Target, bacterial D-galactonate dehydratase: MVVKKGFRAVKLDPFGLARGFISNQDLDLSYDILKALREEFGPDFKILIDVHCRFTPRESLRVATRLAPLDLYWWEEPTSSEREELTNEIAAQCPIPVATGEQYDKIGRFQTLAMGGGVGIFQPEPMSLGGITNTIAVAGIAKANGAWIAPHQSGGPVATAVCLQLAACVDNFLIQEYFDPFNDPWTNDLVTWVPKIDPKNGHLSFPTAPGLGIDLNLDVVREHPYDPNAYLDTSKKGWEKRLGTGKAKKK

Starting nanobody binder, numbered sequentially rather than by an antibody scheme: QVQLQESGGGLVQAGGSLRLSCAASAADLSKYPVGWYRQAPGKERAAAAAAGLNGYTFAADSVKGRFTISRDNAKNTVYLQMNSLKPEDTAVYYCAAFHPYRPGLAYWGQGTQVTVSS

A model of the two together, with the target as the first chain:
């Protein structure tokens, strides 16, 4: 299904319920899942790993070393994000490029990350960071230190429009995460325009209208009020259970 | 542009030792996480040993205590010392260097055959 929709990359968490450490048996399963993706989609397909902070620093390095032959694109949130120096130590040693930053709400944390010199991919979340202006500042910090940005977004079409404007004006923009094909269909009715995936190369189209290139549909907003039970609750048991077919899906 | 060349493979009796070497051109290996991977006939390429930049090392359970990875930065060379060799260690051994910052940039050597006879 992913290739039929024009994607040339997928991001997944293949580690099931593992926390801190992973057994060799469970790691073999993770390897088999990723190998199946590599075989199905070929050598040019990008496979991006989200570790979700689950491993100790040494375990993260051990797992990345075991998986490196599968040609993985990045190693996201490889350990606890409480201290940037832990991530910096991993990045200097990891055989897969390290990505992080989606939980950082201040540009100063990206400066601390940059001072370590090992993280190659900064993932600012524009909605949490204080908008386009602060995200451009993070892109500048990244550029000065040889790093790229790949803004995080897990939201609807407004968040996508913000990230597309950043991609148009930032020259160290690496790749854009896109969840729209997996969202409820009504979320696209919130806005007057949504991007399309070019099936040849997997790139998103850019809007041509002024401003963000979209407007809100207030009638749709009023029809879908906030639901406190509609979010992913990572504190609930079983939220990280593996999905069946290796789909790039978070719930 | 980074090129890796393995050497030191060959035929050895069980219980013997070999030292594999991996010399690099166009890059300073002291700046890269490195590893030795092996592929036995009909098997997937698997990590045998690896070294990071800040003292991290890894050895697969099947070779722990027998294989040691090391660096000689003056020679821009990475070694794999293989002791107490077993027929199960028969494989093509590959040197790898991994770009720490650029996605999709990993460098592999051509491989060197190690054959352990009983």
């Amino acid at each position: 299904m992913v290739v039929k929709k024009g994607f040339r990359a997928v991001k997944l968490d293949p580690f099931g319920l593992a926390r801190g450490f992973i057994s060799n048996q469970d790691l073999d399963l993770s390897y088999d899942i990723l190998k199946a993706l590599r075989e199905e989609f070929g050598p040019d397909f990008k496979i991006l790993i989200d570790v979700h902070c689950r491993f100790t620093p040494r375990e993260s390095l051990r797992v990345a070393t075991r998986l490196a032959p599968l040609d993985l694109y990045w190693w996201e949130e490889p350990t606890s994000s409480e201290r940037e120096e832990l991530t910096n130590e991993i990045a200097a040693q990891c055989p897969i490029p390290v990505a992080t930053g989606e939980q950082y709400d201040k540009i100063g944390r990206f400066q601390t990350l940059a001072m370590g010199g090992g993280v190659g991919i900064f993932q600012p979340e524009p909605m949490s960071l204080g908008g386009i202006t602060n995200t451009i500042a993070v892109a500048g910090i990244a550029k000065a230190n040889g790093a790229w940005i790949a803004p995080h977004q897990s939201g609807g079409p407004v968040a996508t429009a913000v990230c597309l404007q950043l991609a148009a004006c930032v020259d160290n923009f690496l790749i854009q995460e896109y969840f729209d094909p997996f969202n409820d269909p009504w979320t696209n009715d919130l806005v007057t325009w949504v991007p399309k995936i070019d099936p040849k190369n997997g790139h998103l189209s850019f809007p041509t209208a002024p401003g963000l290139g979209i407007d809100l549909n207030l009638d749709v907003v009023r029809e879908h009020p906030y639901d406190p039970n509609a979010y992913l609750d990572t504190s609930k048991k079983g939220w990280e259970k593996r999905l069946g077919t290796g789909k790039a899906k978070k719930k | 542009q980074v090129q890796l060349q393995e050497s030191g493979g060959g035929l050895v009796q069980a219980g013997g030792s070999l030292r594999l070497s991996c010399a690099a051109s166009a890059a300073d290996l002291s700046k890269y996480p490195v590893g030795w991977y092996r592929q036995a006939p009909g098997k997937e390429r698997a990590a045998a040993a690896a070294a990071g930049l800040n003292g991290y090392t890894f050895a697969a359970d099947s070779v722990k205590g027998r294989f040691t990875i090391s660096r000689d930065n003056a020679k821009n060379t990475v070694y794999l010392q293989m002791n107490s060799l077993k027929p199960e260690d028969t494989a093509v051994y590959y040197c790898a260097a991994f770009h720490p910052y650029r996605p999709g940039l990993a460098y592999w050597g051509q491989g060197t055959q190690v054959t352990v006879s009983s």

All structures and outcomes here come from comparing computed predictions, not from measurements.

## Candidate 1: F98W

Q: The binder's F98, in CDR3, rests against target A68 and P95. Is F98W likely to strengthen binding?

A: No, it is predicted to weaken it greatly. The binder can no longer be placed reliably, perhaps because tryptophan is too bulky for this site. The starting design remains the current lead.

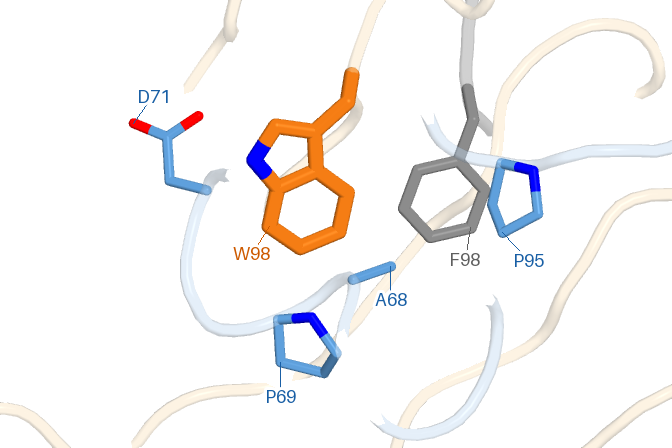
F98W beside target A68, P69, D71 and P95, with the old side chain gray, the new one orange and target residues blue. In every panel, a dashed line is a polar contact in that particular model; the text follows the consensus of the predictions, so the two can differ.

## Candidate 2: L53R

Q: In CDR2, binder L53 touches target A92. If L53R were the only difference from the current lead, would binding remain the same?

A: No, predicted binding rises sharply. R53 still touches A92, hydrogen-bonds to the backbone of target A91 and A92, and bonds to Q93 through its own backbone. Binder P33 also gains contact with target P95, and binder Y56 with target R58. Arginine's long, hydrogen-donating side chain probably suits exposed carbonyls on this helix. L53R is carried forward.

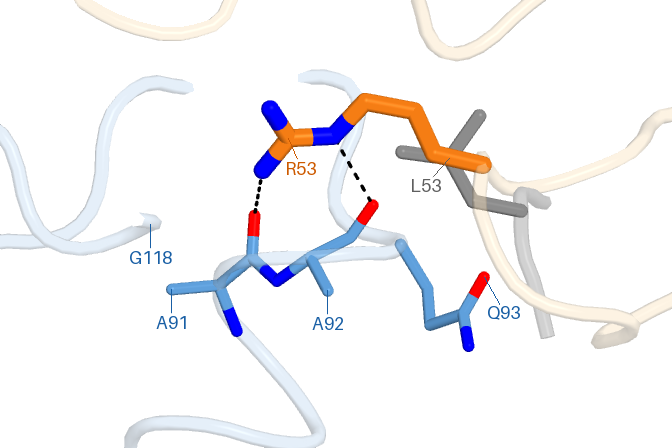
L53R with target A91, A92, Q93 and G118.

## Candidate 3: R53K and F58Y

Q: Binder R53 bonds to target A91, A92 and Q93, while F58, also in CDR2, lies against target R62 and T65. Is R53K with F58Y a gain, a loss or neutral?

A: Neutral, as modelled. K53 touches A92 without the hydrogen bonds, and Y58 keeps the same partners. The contacts do not explain why losing those bonds costs so little. Neither mutation is kept.

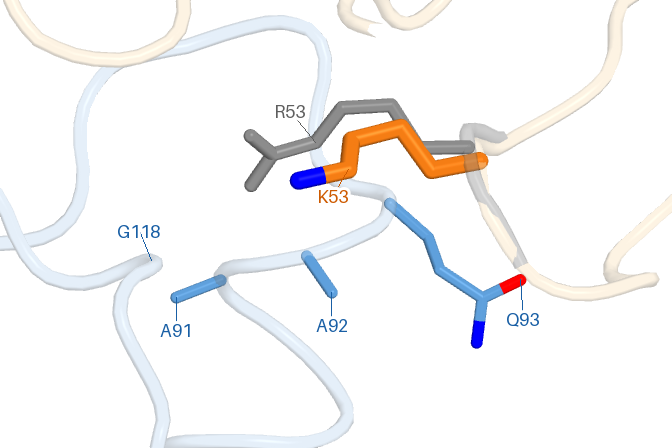
R53K with target A91, A92, Q93 and G118.

## Candidate 4: F58D

Q: The ring of binder F58 covers R62 and T65 on a target helix. Is F58D likely to strengthen binding?

A: No, predicted binding weakens. D58 finds no stable partner, and binder Y56 loses target R58. Although aspartate could in principle pair with R62, this surface seems to prefer a broad ring. F58 stays.

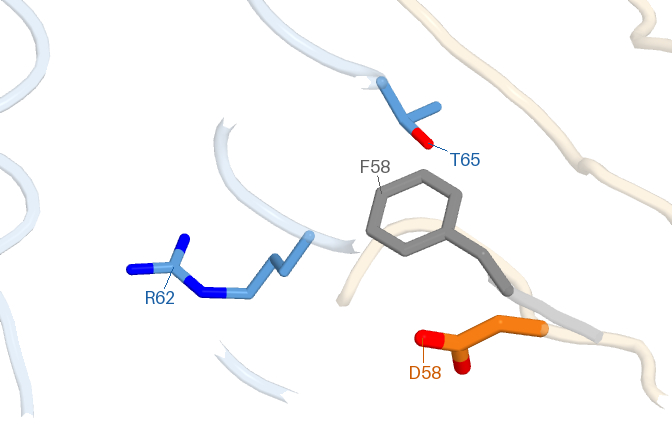
F58D beside target R62 and T65.

## Candidate 5: R102L

Q: Binder R102, in CDR3, only grazes target P97. With R102L as the sole change, would binding remain the same?

A: Yes, it is expected to stay about level. L102 brushes target P97 and W148, and binder P103 picks up target L174. Position 102 probably lies too far out to matter much. The mutation is not kept.

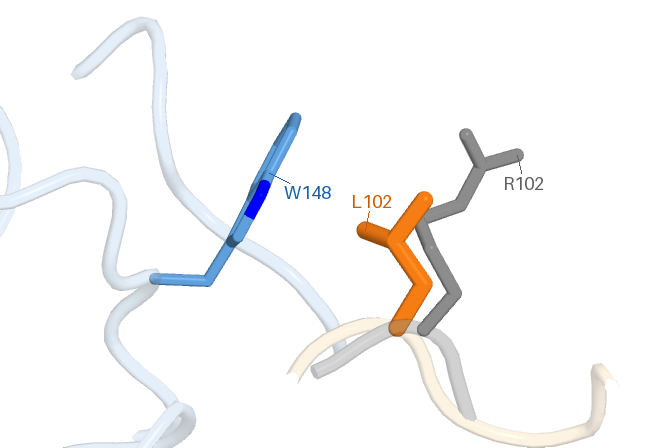
R102L near target W148.

## Candidate 6: G52R and N54K

Q: In the binder's CDR2, G52 skims target Q93, and the backbone of N54 hydrogen-bonds to it. Is G52R with N54K a gain, a loss or neutral?

A: A large predicted loss, with no dependable binding arrangement. Arginine may not fit where glycine sits, but the two mutations' effects cannot be separated. Both are dropped.

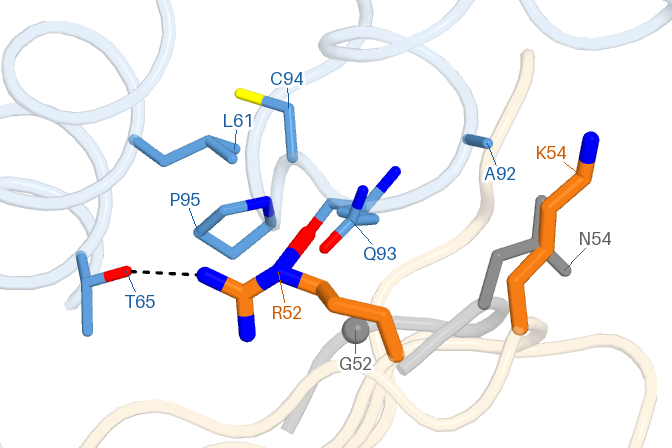
G52R and N54K among target L61, T65 and A92 through P95.

## Candidate 7: R53K

Q: The side chain of binder R53 bonds to the backbone of target A91 and A92. Is R53K alone likely to strengthen binding?

A: No, it is predicted to weaken it. K53 touches A92 and forms a backbone-to-backbone bond with it, but the side-chain bonds vanish. Positive charge alone apparently cannot replace arginine's forked tip. F58Y may offset this loss in candidate 3, though the contacts do not show how. R53 stays.

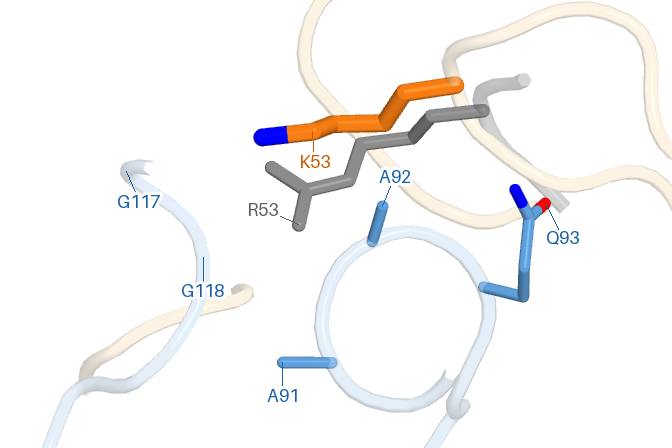
R53K with target A91, A92, Q93, G117 and G118.

## Candidate 8: P100E and P103L

Q: In the binder's CDR3, P100 lightly touches target P97 and G118, and P103 sits against target Y73. Would binding remain the same with P100E and P103L?

A: No, computed binding falls steeply, and the binder's placement becomes uncertain. The prolines may hold the loop in shape, though either mutation could be responsible. Both prolines stay.

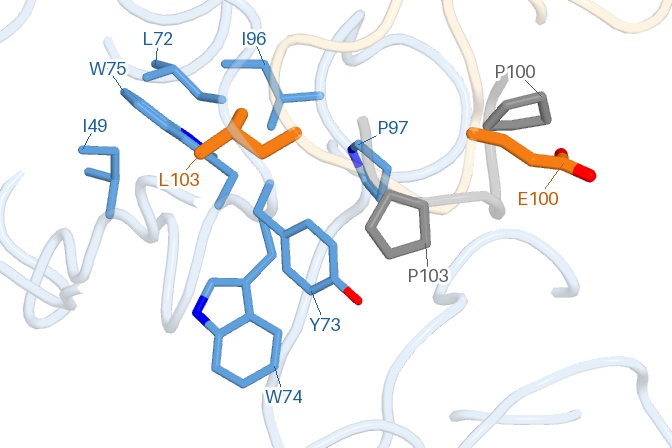
P100E and P103L overlaid on the current lead's pose, near target Y73, W74, W75 and P97.

## Candidate 9: Y56W

Q: Binder Y56, in CDR2, contacts target R58, L61 and Q93. Is Y56W a gain, a loss or neutral?

A: Neutral in the prediction. W56 keeps L61 and Q93 but not R58, so the larger ring seems tolerated without adding anything. The current lead is unchanged.

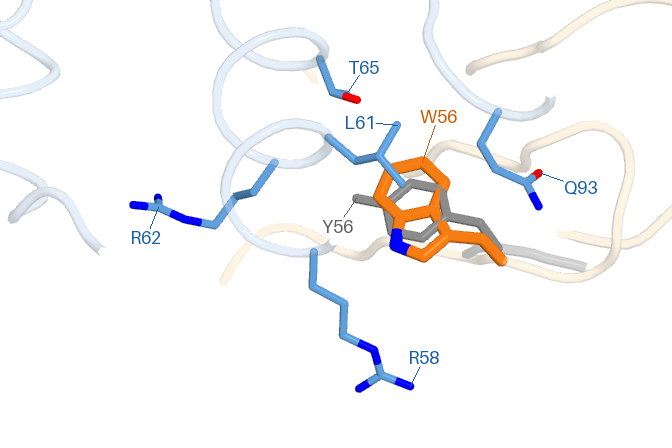
Y56W with target R58, L61, R62, T65 and Q93.

## Candidate 10: R53V

Q: Binder R53 lies against target A92 and hydrogen-bonds along that helix. Is R53V likely to strengthen binding?

A: No, modelled binding weakens. V53 retains the A92 contact without any hydrogen bonds, and binder Y56 loses target R58. Like leucine, valine has no side-chain donor, which probably explains why both trail arginine. R53 is retained.

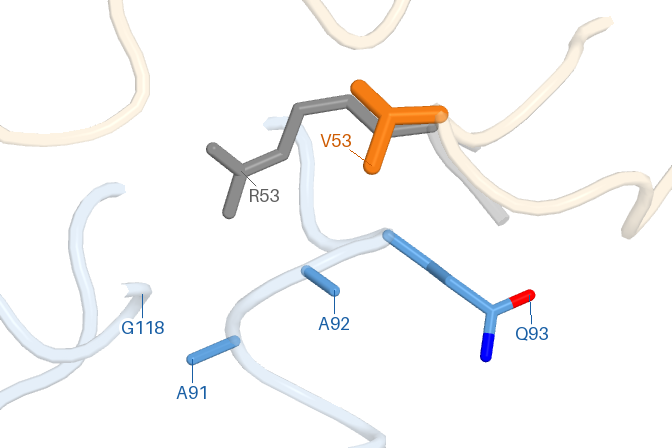
R53V with target A91, A92, Q93 and G118.

## Candidate 11: Y101S

Q: Binder Y101, in CDR3, lies over target G117, G118 and G120 and bonds to the G117 backbone. If Y101S were the only change, would binding remain the same?

A: Yes, roughly, according to the prediction. S101 makes only faint contact with target P97, G118, G120 and I121, suggesting that tyrosine's contacts bring little net benefit. Y101S is not adopted.

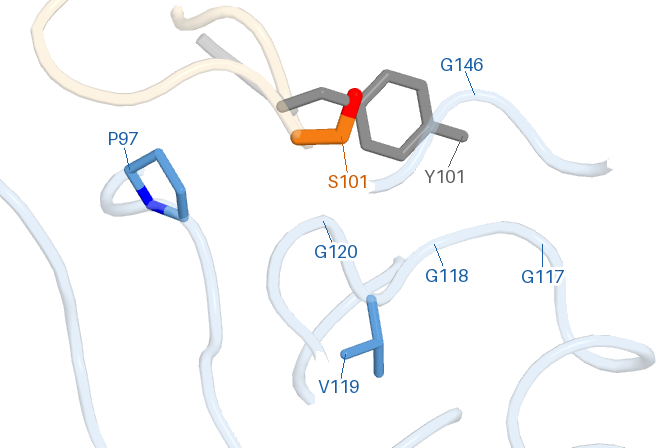
Y101S beside target P97, G117 through G120, and G146.

## Candidate 12: N54Y

Q: Binder N54 bonds to target Q93 through its own backbone. Is N54Y a gain, a loss or neutral?

A: A predicted loss. Y54 keeps that bond and adds contact with target A92, but binder Y56 loses target R58. The ring may nudge CDR2 out of position. The mutation is dropped.

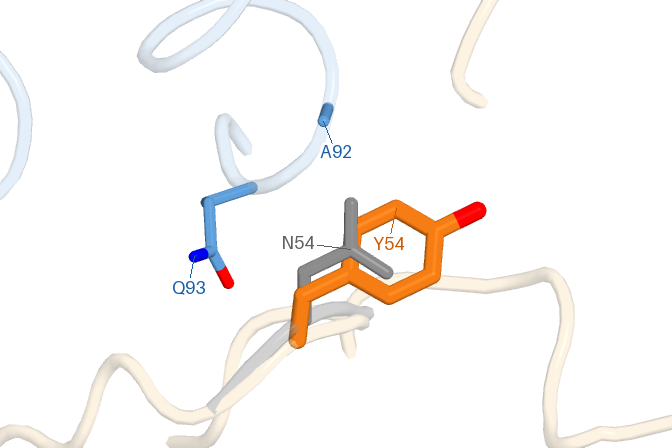
N54Y beside target A92 and Q93.

## Candidate 13: P33F and Y56L

Q: Binder P33, in CDR1, nestles against target Q93, C94 and P95, while binder Y56 meets target R58, L61 and Q93. Is P33F with Y56L likely to strengthen binding?

A: No, predicted binding is much weaker. F33 adds target T65, but L56 reaches only Q93. Crowding at 33, the missing ring at 56, or both could be the cause. Neither mutation is kept.

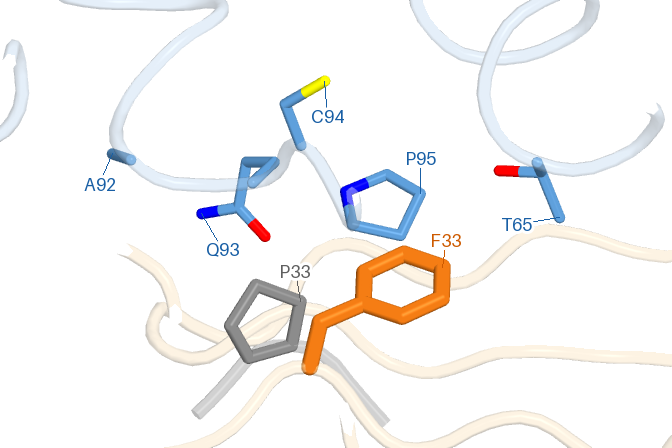
P33F with target T65 and A92 through P95.

## Candidate 14: N54R and Y56F

Q: Binder N54 bonds to target Q93, and binder Y56 touches target R58, L61 and Q93. Would binding remain the same with N54R and Y56F?

A: No, it is predicted to increase. R54 keeps the backbone bond, contacts target A92 and Q93, and forms a salt bridge with target E89. F56 retains tyrosine's partners. The backbones of binder G55 and F56 now bond to target Q93, and that of binder T57 to target R58. CDR2 seems to settle more snugly, though neither mutation can be credited alone. Both join the current lead.

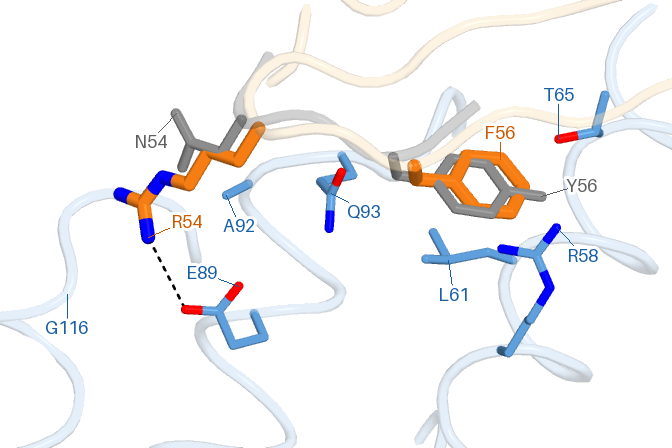
N54R and Y56F among target R58, L61, E89, A92, Q93 and G116.

## Candidate 15: Y101K

Q: Binder Y101 rests on target G117 and G118, bonding to the G117 backbone. Is Y101K a gain, a loss or neutral?

A: A predicted gain. K101 runs along target G118, V119 and G120 and bonds to the backbones of G117 and N145. Binder A47 also comes into contact with target T65. Lysine's flexible, charged tip probably engages these loop carbonyls better than tyrosine or short serine can. Y101K is carried forward.

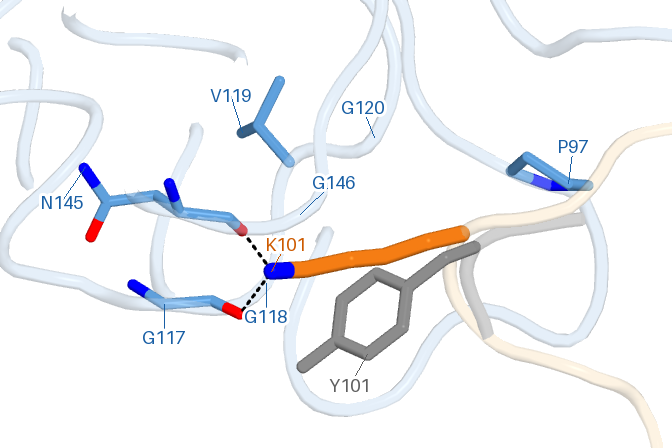
Y101K with target P97, G117 through G120, N145 and G146.

## Candidate 16: F98L

Q: Binder F98 spans target A68 and P95. Is F98L likely to strengthen binding?

A: No, it is expected to weaken it greatly. L98 reaches only P95. Binder R53 gains a bond to the target A91 backbone, but in the binder's framework Y37 and A47 lose their hold on target T65, and E44 loses target Y31. Since tryptophan also fares badly, the site seems to fit phenylalanine's size and shape. F98 stays.

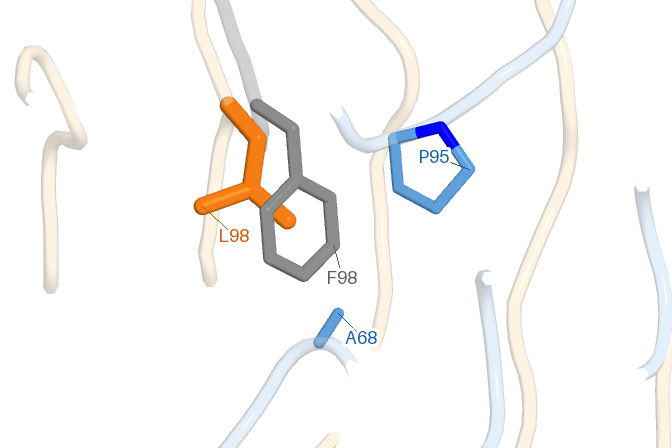
F98L beside target A68 and P95.

## The resulting design

The best design overall is candidate 15, carrying L53R, N54R, Y56F and Y101K, with far better predicted binding than the start.

Its sequence: QVQLQESGGGLVQAGGSLRLSCAASAADLSKYPVGWYRQAPGKERAAAAAAGRRGFTFAADSVKGRFTISRDNAKNTVYLQMNSLKPEDTAVYYCAAFHPKRPGLAYWGQGTQVTVSS

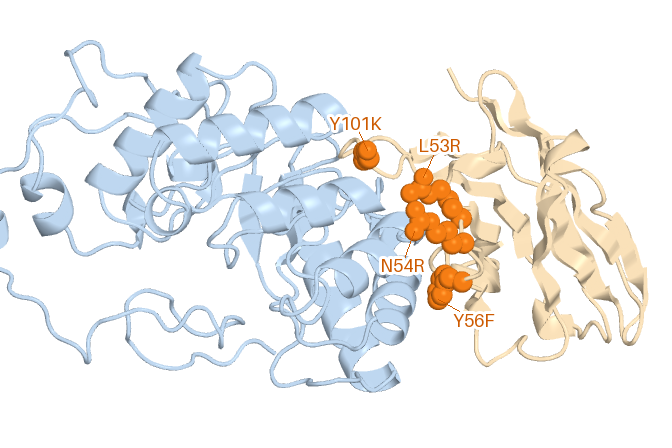
The whole final complex, with the target pale blue, the binder pale orange and side chains that differ from the start as orange spheres.

## What this target wants

The predictions favor long, positively charged binder side chains that reach the target's backbone: arginine at 53 for the helix around A92, and lysine at 101 for G117 and N145. Binder R54, favored together with F56, fits this theme, though its partner varies: in the final model it bonds to the target G116 backbone rather than E89.

They also favor aromatic binder residues against the target helix running from R58 to P69: phenylalanine specifically at 98, and rings at 56 and 58. Binder P33 and P103 add nonpolar contact, while framework Y37, E44, A47, D61 and W108 extend the interface but are untested. Position 102 appears to matter little.

The predictions argue against leucine, valine or lysine alone at 53, tyrosine at 54, aspartate at 58, and tryptophan or leucine at 98. Replacing binder G52 or the prolines at 33, 100 and 103 also looks risky, although that evidence comes only from paired mutations.